# A Nanobody Against an ABM Domain: Mutations Across a Mixed Helix-and-Loop Surface

## The starting design and how it sits

The target is an ABM domain-containing protein from Actinomycetota, and the binder is a nanobody of 120 residues. Every structure and every ranking here is computed, not measured in the laboratory, so whether any of these designs truly binds remains unknown.

Target sequence: MKESTYAYVQDVAEEWENYERLVAVLGDGVPAGLIVHVAGPTDSGFRIIDVWESQAAWERFRNERLRPAVRRLAGDASAARPPTFRDLRGTHVLRPDNRAER
Starting nanobody: DVQLVESGGGLVQAGGSLGLSCAASGTFPALLAPGWYRQAPGKQREMVATSFSDGRTYYADSAKGRFTISRDNAKNTVYLQMNSLKPEDTAVYYCNYLVLDPGYGLRNYWGQGTQVTVSS

Predicted complex (target, then binder):
């Protein structure tokens, strides 16, 4: 059985430069299972839109790479405002990258 | 509160070198991820280099191999050595510290900026 793709939108009430530092800490390379990553500044912080091959791939990245990177950048500091996180399972997914791999 | 004092900018010929420094002063619990940003006329401010407490550094692709960030934690000072300068490096350079402030969380503190001009 094939796991569903997993997508989310996250709004973070922090300055764009904090996102740039996080990316610098994470380093180069596309995480295993990431299909698309889009991030940009908003009026109140920044927004991340990710699509993963599965929720398990996201959770593996979160636990093994993202959480340690955030801890390295900010220690145990709490954000003044918690981020929002809204997710979905991909029921209908069109993936142009499969054509490019041929 | 944190005060940042920058120095080292100026006019230099292409191929030349400049060293920038930024000293942080004040009373605060932690200074994190000091770095350098730059903004050229008509462009967005961009990260040039960042130094992390674990000894890792980050460089933008445009700076790799030519620029070196270093820090002196005893003096709360971050440096940017710029070699092999090109006219496209012309910009206002800003130092930045990420500061963990109680009650506010992580805040960015910025220097006033220093002009670097590279003539051809």
């Amino acid at each position: 059985m094939k796991e569903s793709t997993y997508a989310y939108v996250q709004d973070v009430a922090e300055e764009w430069e904090n996102y740039e530092r996080l990316v610098a800490v994470l380093g180069d390379g596309v995480p295993a299972g990431l299909i698309v990553h889009v991030a940009g500044p908003t009026d109140s912080g920044f927004r991340i839109i990710d699509v993963w091959e599965s929720q398990a791939a996201w959770e593996r990245f979160r636990n093994e790479r993202l959480r340690p990177a955030v801890r390295r950048l900010a220690g145990d500091a709490s954000a003044a405002r918690p981020p929002t996180f809204r997710d979905l399972r991909g029921t209908h997914v069109l993936r142009p990258d499969n054509r490019a791999e041929r | 509160d944190v005060q940042l004092v920058e120095s080292g900018g100026g006019l230099v010929q292409a191929g030349g070198s400049l060293g920038l420094s930024c000293a942080a002063s004040g009373t605060f619990p932690a200074l994190l991820a000091p770095g350098w940003y730059r903004q050229a006329p008509g462009k967005q401010r961009e990260m040039v280099a960042t130094s992390f407490s674990d000894g890792r550094t980050y460089y933008a692709d445009s700076a790799k191999g030519r620029f070196t960030i270093s820090r002196d934690n005893a003096k709360n000072t971050v440096y940017l050595q710029m070699n092999s300068l090109k006219p496209e490096d012309t910009a206002v350079y800003y130092c930045n510290y990420l500061v963990l402030d109680p009650g506010y969380g992580l805040r960015n503190y910025w220097g006033q900026g220093t002009q670097v001009t590279v003539s051809s």

Numbering runs sequentially along each chain.

The modelled site combines a helix carrying the target's E17, N18, R21, A24 and V25 with a second segment that runs from R72 through A74 into a loop at A77. It is a patchwork: small and greasy residues lie among acids and arginines. In CDR2 of the binder, F52 rests against V25 and L73, Y58 covers A24, and D54 forms a salt bridge with R72. R56 sits close to that same arginine, like charge beside like charge. In CDR3, L98 lies on R21 and L73, L100 on A77 and L106 on A74, while N96 hydrogen-bonds to R21 and N108 to E15, N18 and R21. Two framework residues add to this, M47 against R21 and W110 against E17.

## L100F

L100, in CDR3, rests on the target's A77. The mutation replaces a branched aliphatic side chain with a larger aromatic one.

The mutant is predicted to bind about as well as the starting design, which stays the working design. F100 still sits on A77 and reaches no new residue. The likely reason is that a small alanine offers little extra surface for a ring to use.

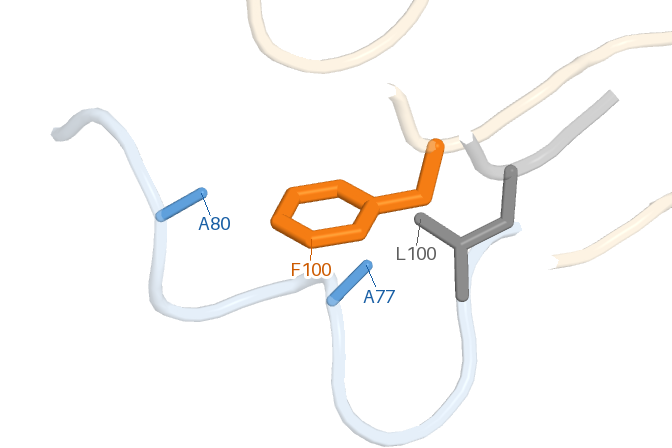
L100F, with the old side chain in gray, the new one in orange and the target's A77 and A80 in blue. In every panel, a dashed line is a polar contact in that particular model; the text goes by what most predictions agree on, which may be fewer bonds.

## Y58M + L98F + N108Y

Three mutations arrive together. Y58 in CDR2 covers A24, L98 in CDR3 lies on R21 and L73, and N108 in CDR3 hydrogen-bonds to E15, N18 and R21.

This mutant is a poorer predicted binder, and the working design is unchanged. The model gives no reliable placement for any of the three new side chains, so there are no new contacts to read. One plausible cost is the loss of N108's small polar group, which serves three target residues at once, but the trio cannot be untangled here.

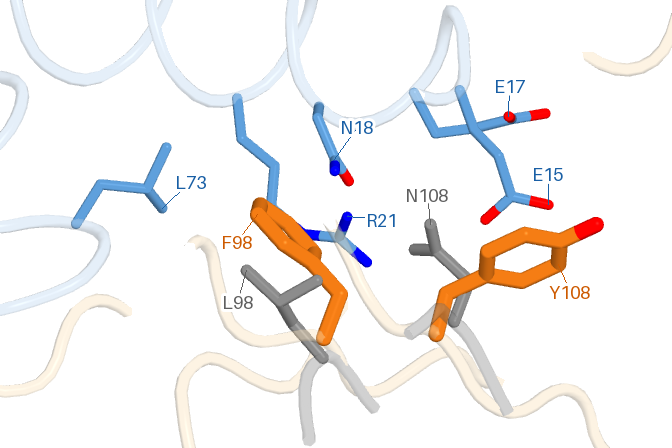
N108Y and L98F, laid onto the earlier design's pose, near the target's E15, E17, N18, R21 and L73.

## S53R + Y104G

S53 in CDR2 and Y104 in CDR3 both lack a steady contact with the target. One mutation adds a long, positively charged side chain, and the other removes a large aromatic one.

In silico, the double mutant outperforms its parent and becomes the working design. The side chain of R53 now hydrogen-bonds to the backbone of the target's R71, while G104 only grazes S78, A79 and A80. Nearby, A33 gains contact with R21, and D54 loses its packing against R72. The new hydrogen bond probably helps, although the two mutations are never separated.

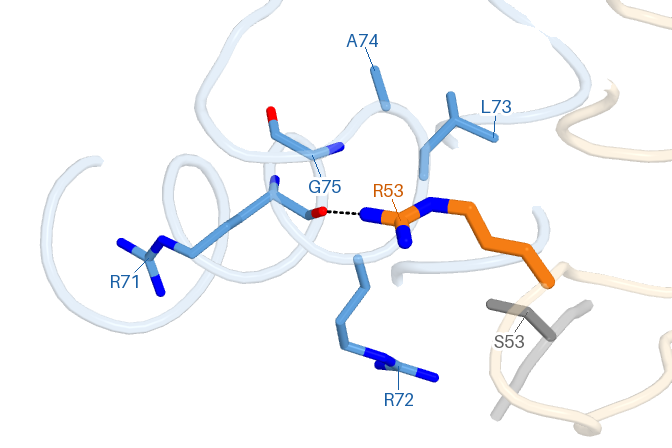
S53R beside the target's R71, R72, L73, A74 and G75.

## L32Y

In the working design L32, in CDR1, sits against A74. Tyrosine is larger and brings a hydroxyl group.

The mutant is a poorer predicted binder and is not carried forward. That is surprising on the contacts alone: Y32 keeps its place on A74 and adds a side-chain hydrogen bond to that residue's backbone, and D54 regains R72. Against this, N108 loses its packing on E15. That small loss hardly accounts for the result, which the contacts leave largely unexplained.

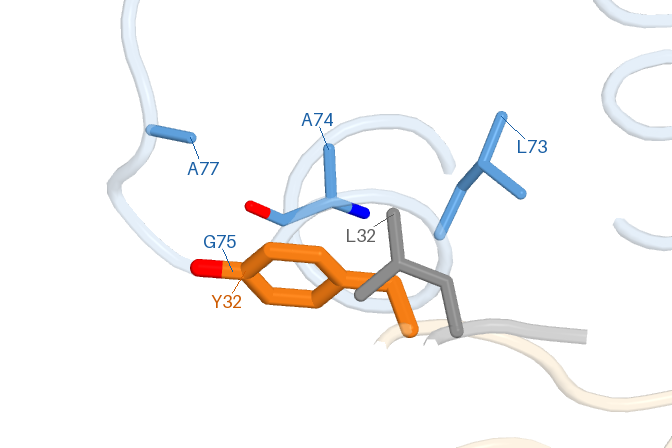
L32Y near the target's L73, A74, G75 and A77.

## F52L + D54W

Both positions are in CDR2. F52 touches A24, V25 and L73, and D54 makes slight contact with R72. The pair of mutations trims an aromatic residue and swaps an acid for a bulky neutral ring.

The double mutant underperforms in silico by a wide margin, and the working design stands. Neither new side chain has a dependable modelled position. Losing a negative charge beside the positive R72 may contribute, but the share owed to each mutation is unknown.

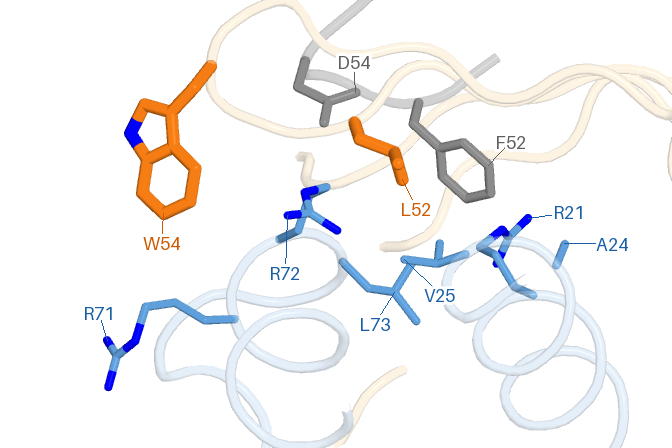
F52L and D54W near the target's R21, A24, V25, R71, R72 and L73.

## L32I + R56V

L32 again sits on A74. R56, in CDR2, lies along R72 despite the matching positive charges, and valine would remove that clash of charge.

Together the mutations give a poorer predicted binder, so neither is kept. V56 still rests on R72, and the backbone of L106 gains a hydrogen bond to N18. I32, however, leaves A74 and only brushes L73. Its weaker nonpolar contact may outweigh the relief of charge, though the pairing leaves this open.

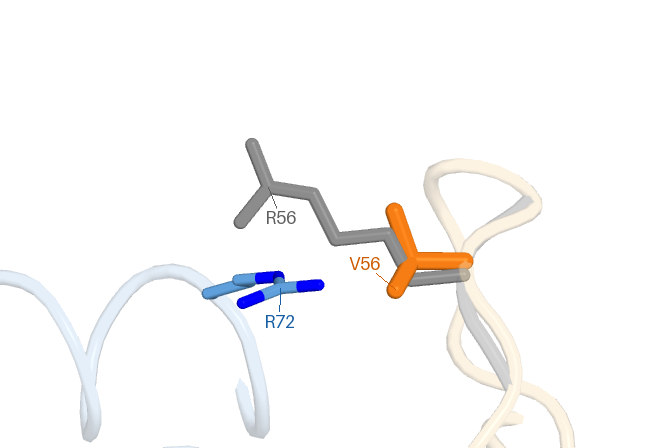
R56V beside the target's R72.

## L98F

This mutation now stands alone. L98 lies on R21 and L73, near the middle of the CDR3 contact.

L98F is a better predicted binder than its parent and becomes the working design. F98 holds both old contacts and adds N18, while F52 picks up R21. The gain has a price: A33 loses its contacts with R21, and N108 its hydrogen bond to E15. The larger aromatic surface probably covers this mixed patch more fully.

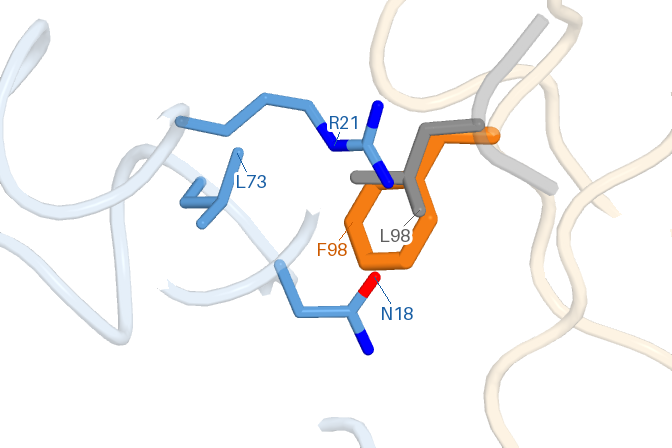
L98F against the target's N18, R21 and L73.

## A30R + L100V + L106F

A30 in CDR1 has no steady contact with the target. L100 only skims A77, and L106, also in CDR3, lies on A74 and A77. The three mutations add a charge, shorten one aliphatic side chain and turn another into an aromatic ring.

Here too the mutant outperforms the working design in silico, and it takes that role. F106 spreads over E14, A74, A77, S78 and A79, V100 settles on A77, and R30 comes only just within reach of A77. R53 also gains L73 and A74. The broad reach of F106 is the most visible change and a likely contributor, but the credit belongs to the set.

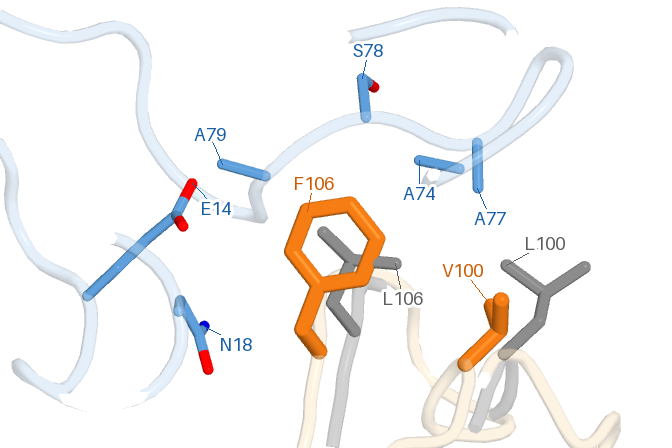
L106F and L100V near the target's E14, N18, A74, A77, S78 and A79.

## Y58F + F106D

Y58 covers A24, and F106 now spans five target residues. One mutation removes only a hydroxyl group, while the other replaces an aromatic ring with a short acid.

The result is a far poorer predicted binder, and the working design remains. Neither new residue can be placed with any certainty. An acid near the target's E14, in a spot otherwise lined with alanines, is a probable source of trouble, though Y58F may share the blame.

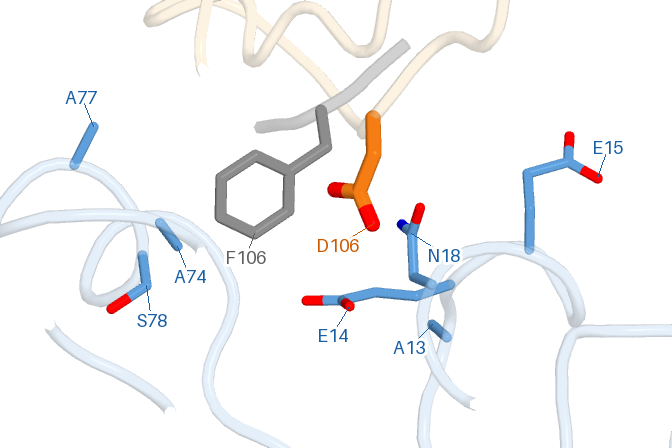
F106D near the target's A13, E14, E15, N18, A74, A77 and S78.

## R56N + Y58W

R56 lies along R72 with its charge unfavorably matched, and Y58 covers A24. The mutations remove the charge and enlarge the aromatic ring.

Predicted binding is essentially unchanged, so the working design stays. W58 still covers A24, N56 makes only light contact with R72, and D54 loses its packing there. Relief from like charges may be offset by this thinner contact.

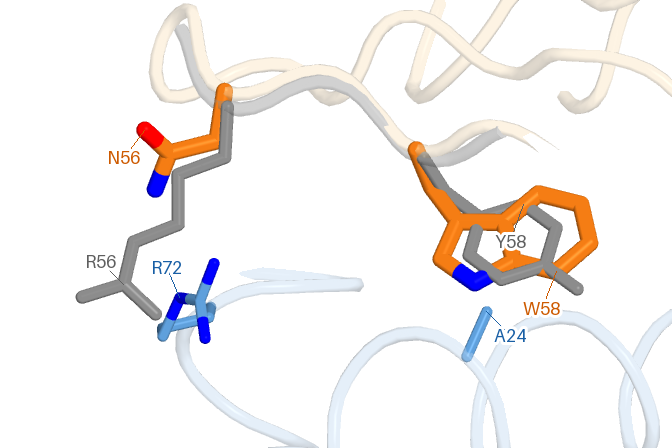
Y58W and R56N near the target's A24 and R72.

## F106E

F106 lies across E14, A74, A77, S78 and A79. This mutation, made alone, puts a longer acid in its place.

The mutant is a poorer predicted binder and goes no further. E106 keeps only A74 and sits close to E14, negative beside negative. W110 gains a hydrogen bond to E15, but R53 loses L73 and A74, and D54 loses R72. Lost nonpolar surface and charge repulsion together offer a reasonable explanation.

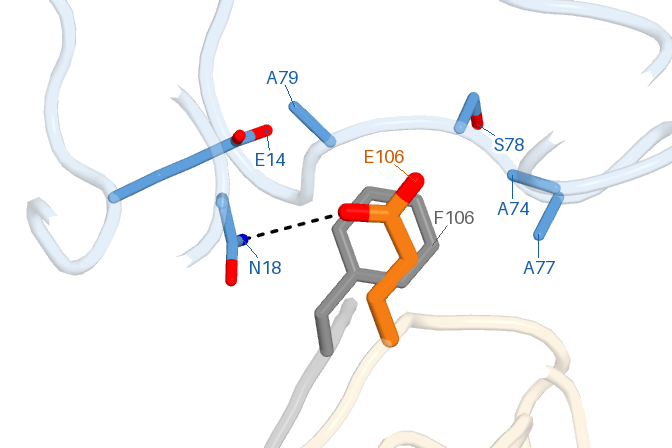
F106E near the target's E14, N18, A74, A77, S78 and A79.

## R56T

R56 is tested alone, its long charged side chain replaced by a short polar one beside R72.

The mutant matches the working design in predicted binding and does not replace it. T56 hydrogen-bonds to R72, but R53 loses L73 and D54 loses R72. A neutral partner for the arginine seems to gain about as much as the surroundings give up.

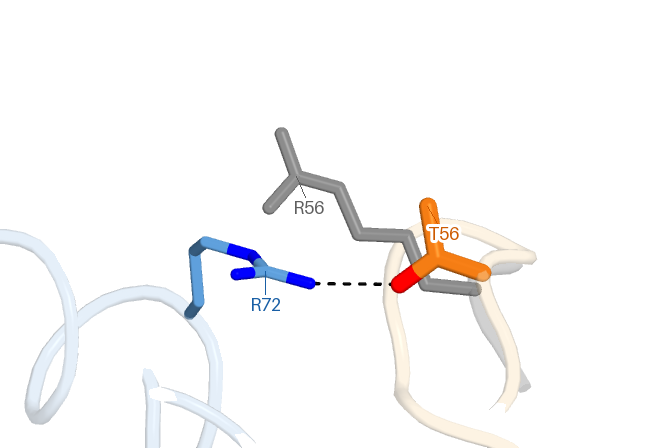
R56T beside the target's R72.

## F52I

F52 touches V25 and L73. Isoleucine keeps the nonpolar character but gives up the ring.

No real difference in predicted binding follows, and F52 stays. I52 moves to R72, Y58 adds V25, and Y37 hydrogen-bonds to the backbone of E17. In exchange, M47 loses R21, R53 loses L73 and A74, and D61 comes near the target's D28, acid facing acid. The gains and losses appear to cancel.

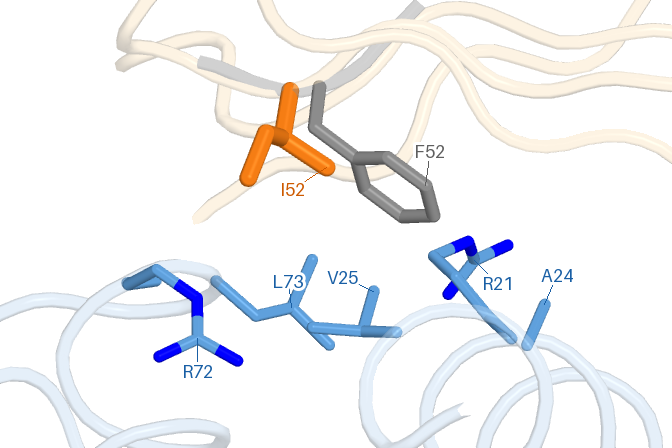
F52I near the target's R21, A24, V25, R72 and L73.

## L32G + R53H

L32 sits on A74. R53 hydrogen-bonds to the backbone of R71 and lies on L73 and A74. The mutations strip one side chain away and shorten the other.

The double mutant is a far poorer predicted binder, leaving the working design in place. Neither residue has a trustworthy modelled position. Glycine cannot supply leucine's nonpolar contact, which probably matters, but the part played by R53H is unresolved.

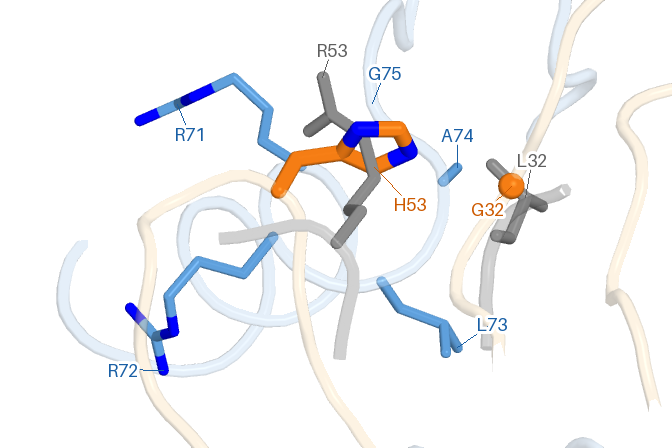
R53H and L32G near the target's R71, R72, L73, A74 and G75.

## P34V + F52I

F52I returns with a partner. P34, in CDR1, has no steady contact with the target, while F52 touches V25 and L73.

This pair is a better predicted binder than its parent and becomes the working design. I52 rests on R72 and L73, Y37 hydrogen-bonds to the backbone of E17, Q44 meets W16, and the backbone of M47 hydrogen-bonds to E20. M47 loses R21, and R53 loses L73 and A74. Since F52I alone changes little, P34V or its combination with F52I seems to matter. V34 still has no steady contact, so any effect is probably indirect.

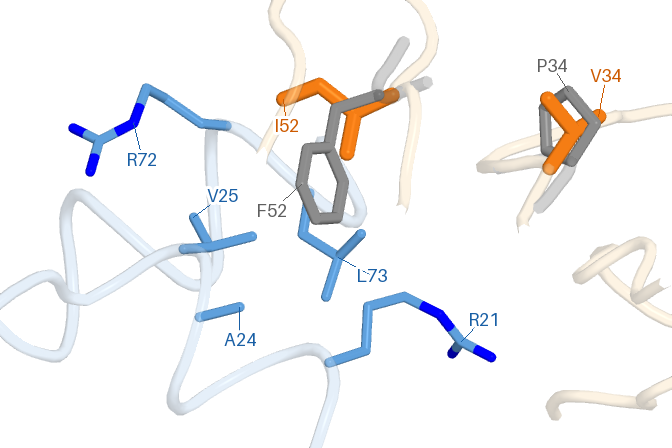
F52I and P34V near the target's R21, A24, V25, R72 and L73.

## L32W + T50D

L32 sits on A74, and T50, in CDR2, rests on R21. The mutations bring in a large aromatic ring and an acid that could, on charge alone, suit the arginine.

Predicted binding is far poorer, and the working design holds. Neither new side chain is placed reliably, so the contacts cannot show which mutation does the harm. Tryptophan's bulk is one possible cause.

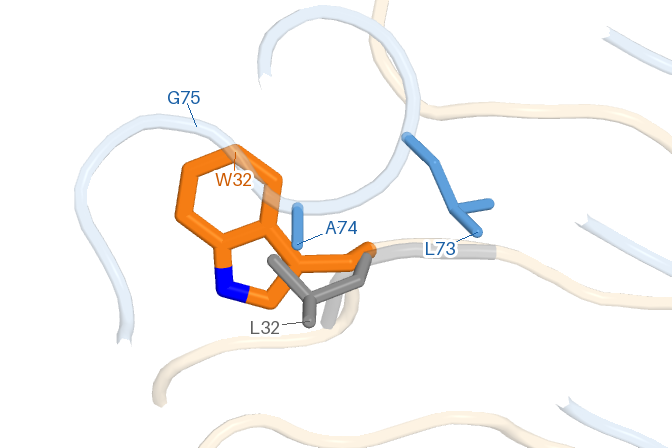
L32W near the target's L73, A74 and G75.

## The final design

The best design overall is the P34V + F52I mutant, which also carries A30R, S53R, L98F, L100V, Y104G and L106F. It is a far better predicted binder than the starting nanobody.

Final nanobody: DVQLVESGGGLVQAGGSLGLSCAASGTFPRLLAVGWYRQAPGKQREMVATSIRDGRTYYADSAKGRFTISRDNAKNTVYLQMNSLKPEDTAVYYCNYFVVDPGGGFRNYWGQGTQVTVSS

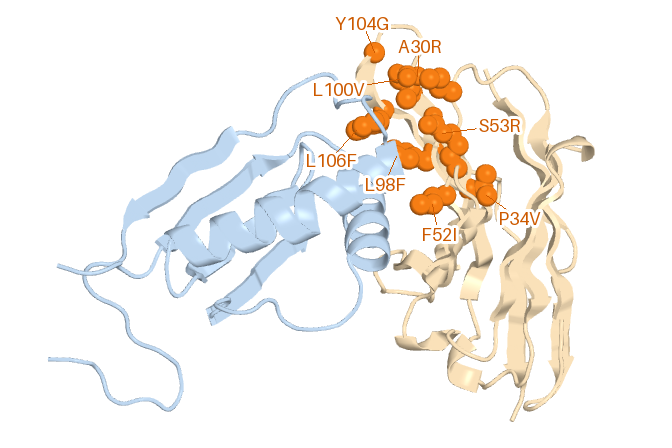
The whole final complex, with the target in pale blue, the binder in pale orange and the side chains that differ from the start as orange spheres.

## What this target wants from a binder

The predictions favor a broad nonpolar contact framed by well-matched polar groups. Position 106 carries much of it: phenylalanine spans E14, A74 and the loop from A77 to A79, whereas glutamate alone is poorer, and aspartate fails in company. Position 98 favors phenylalanine over leucine against N18 and R21. At position 32 leucine suits A74 best among the residues tried; tyrosine alone is poorer, and isoleucine, glycine and tryptophan all do worse alongside other mutations.

Position 52 accepts phenylalanine or isoleucine. Position 56 is forgiving, since threonine matches arginine beside R72. Position 58 works with tyrosine, and tryptophan is tolerated in a pair. N96 and N108 supply hydrogen bonds around R21 and are sensible to keep, though N108 is tested only within a trio. In the framework, R45 pairs with E17 and K64 with D28.

What to avoid is acid near E14 and the loss of nonpolar contact at A74. D61 near D28 remains an untested mismatch of charge. Position 34 adds a caution: a residue without steady target contact may still influence predicted binding.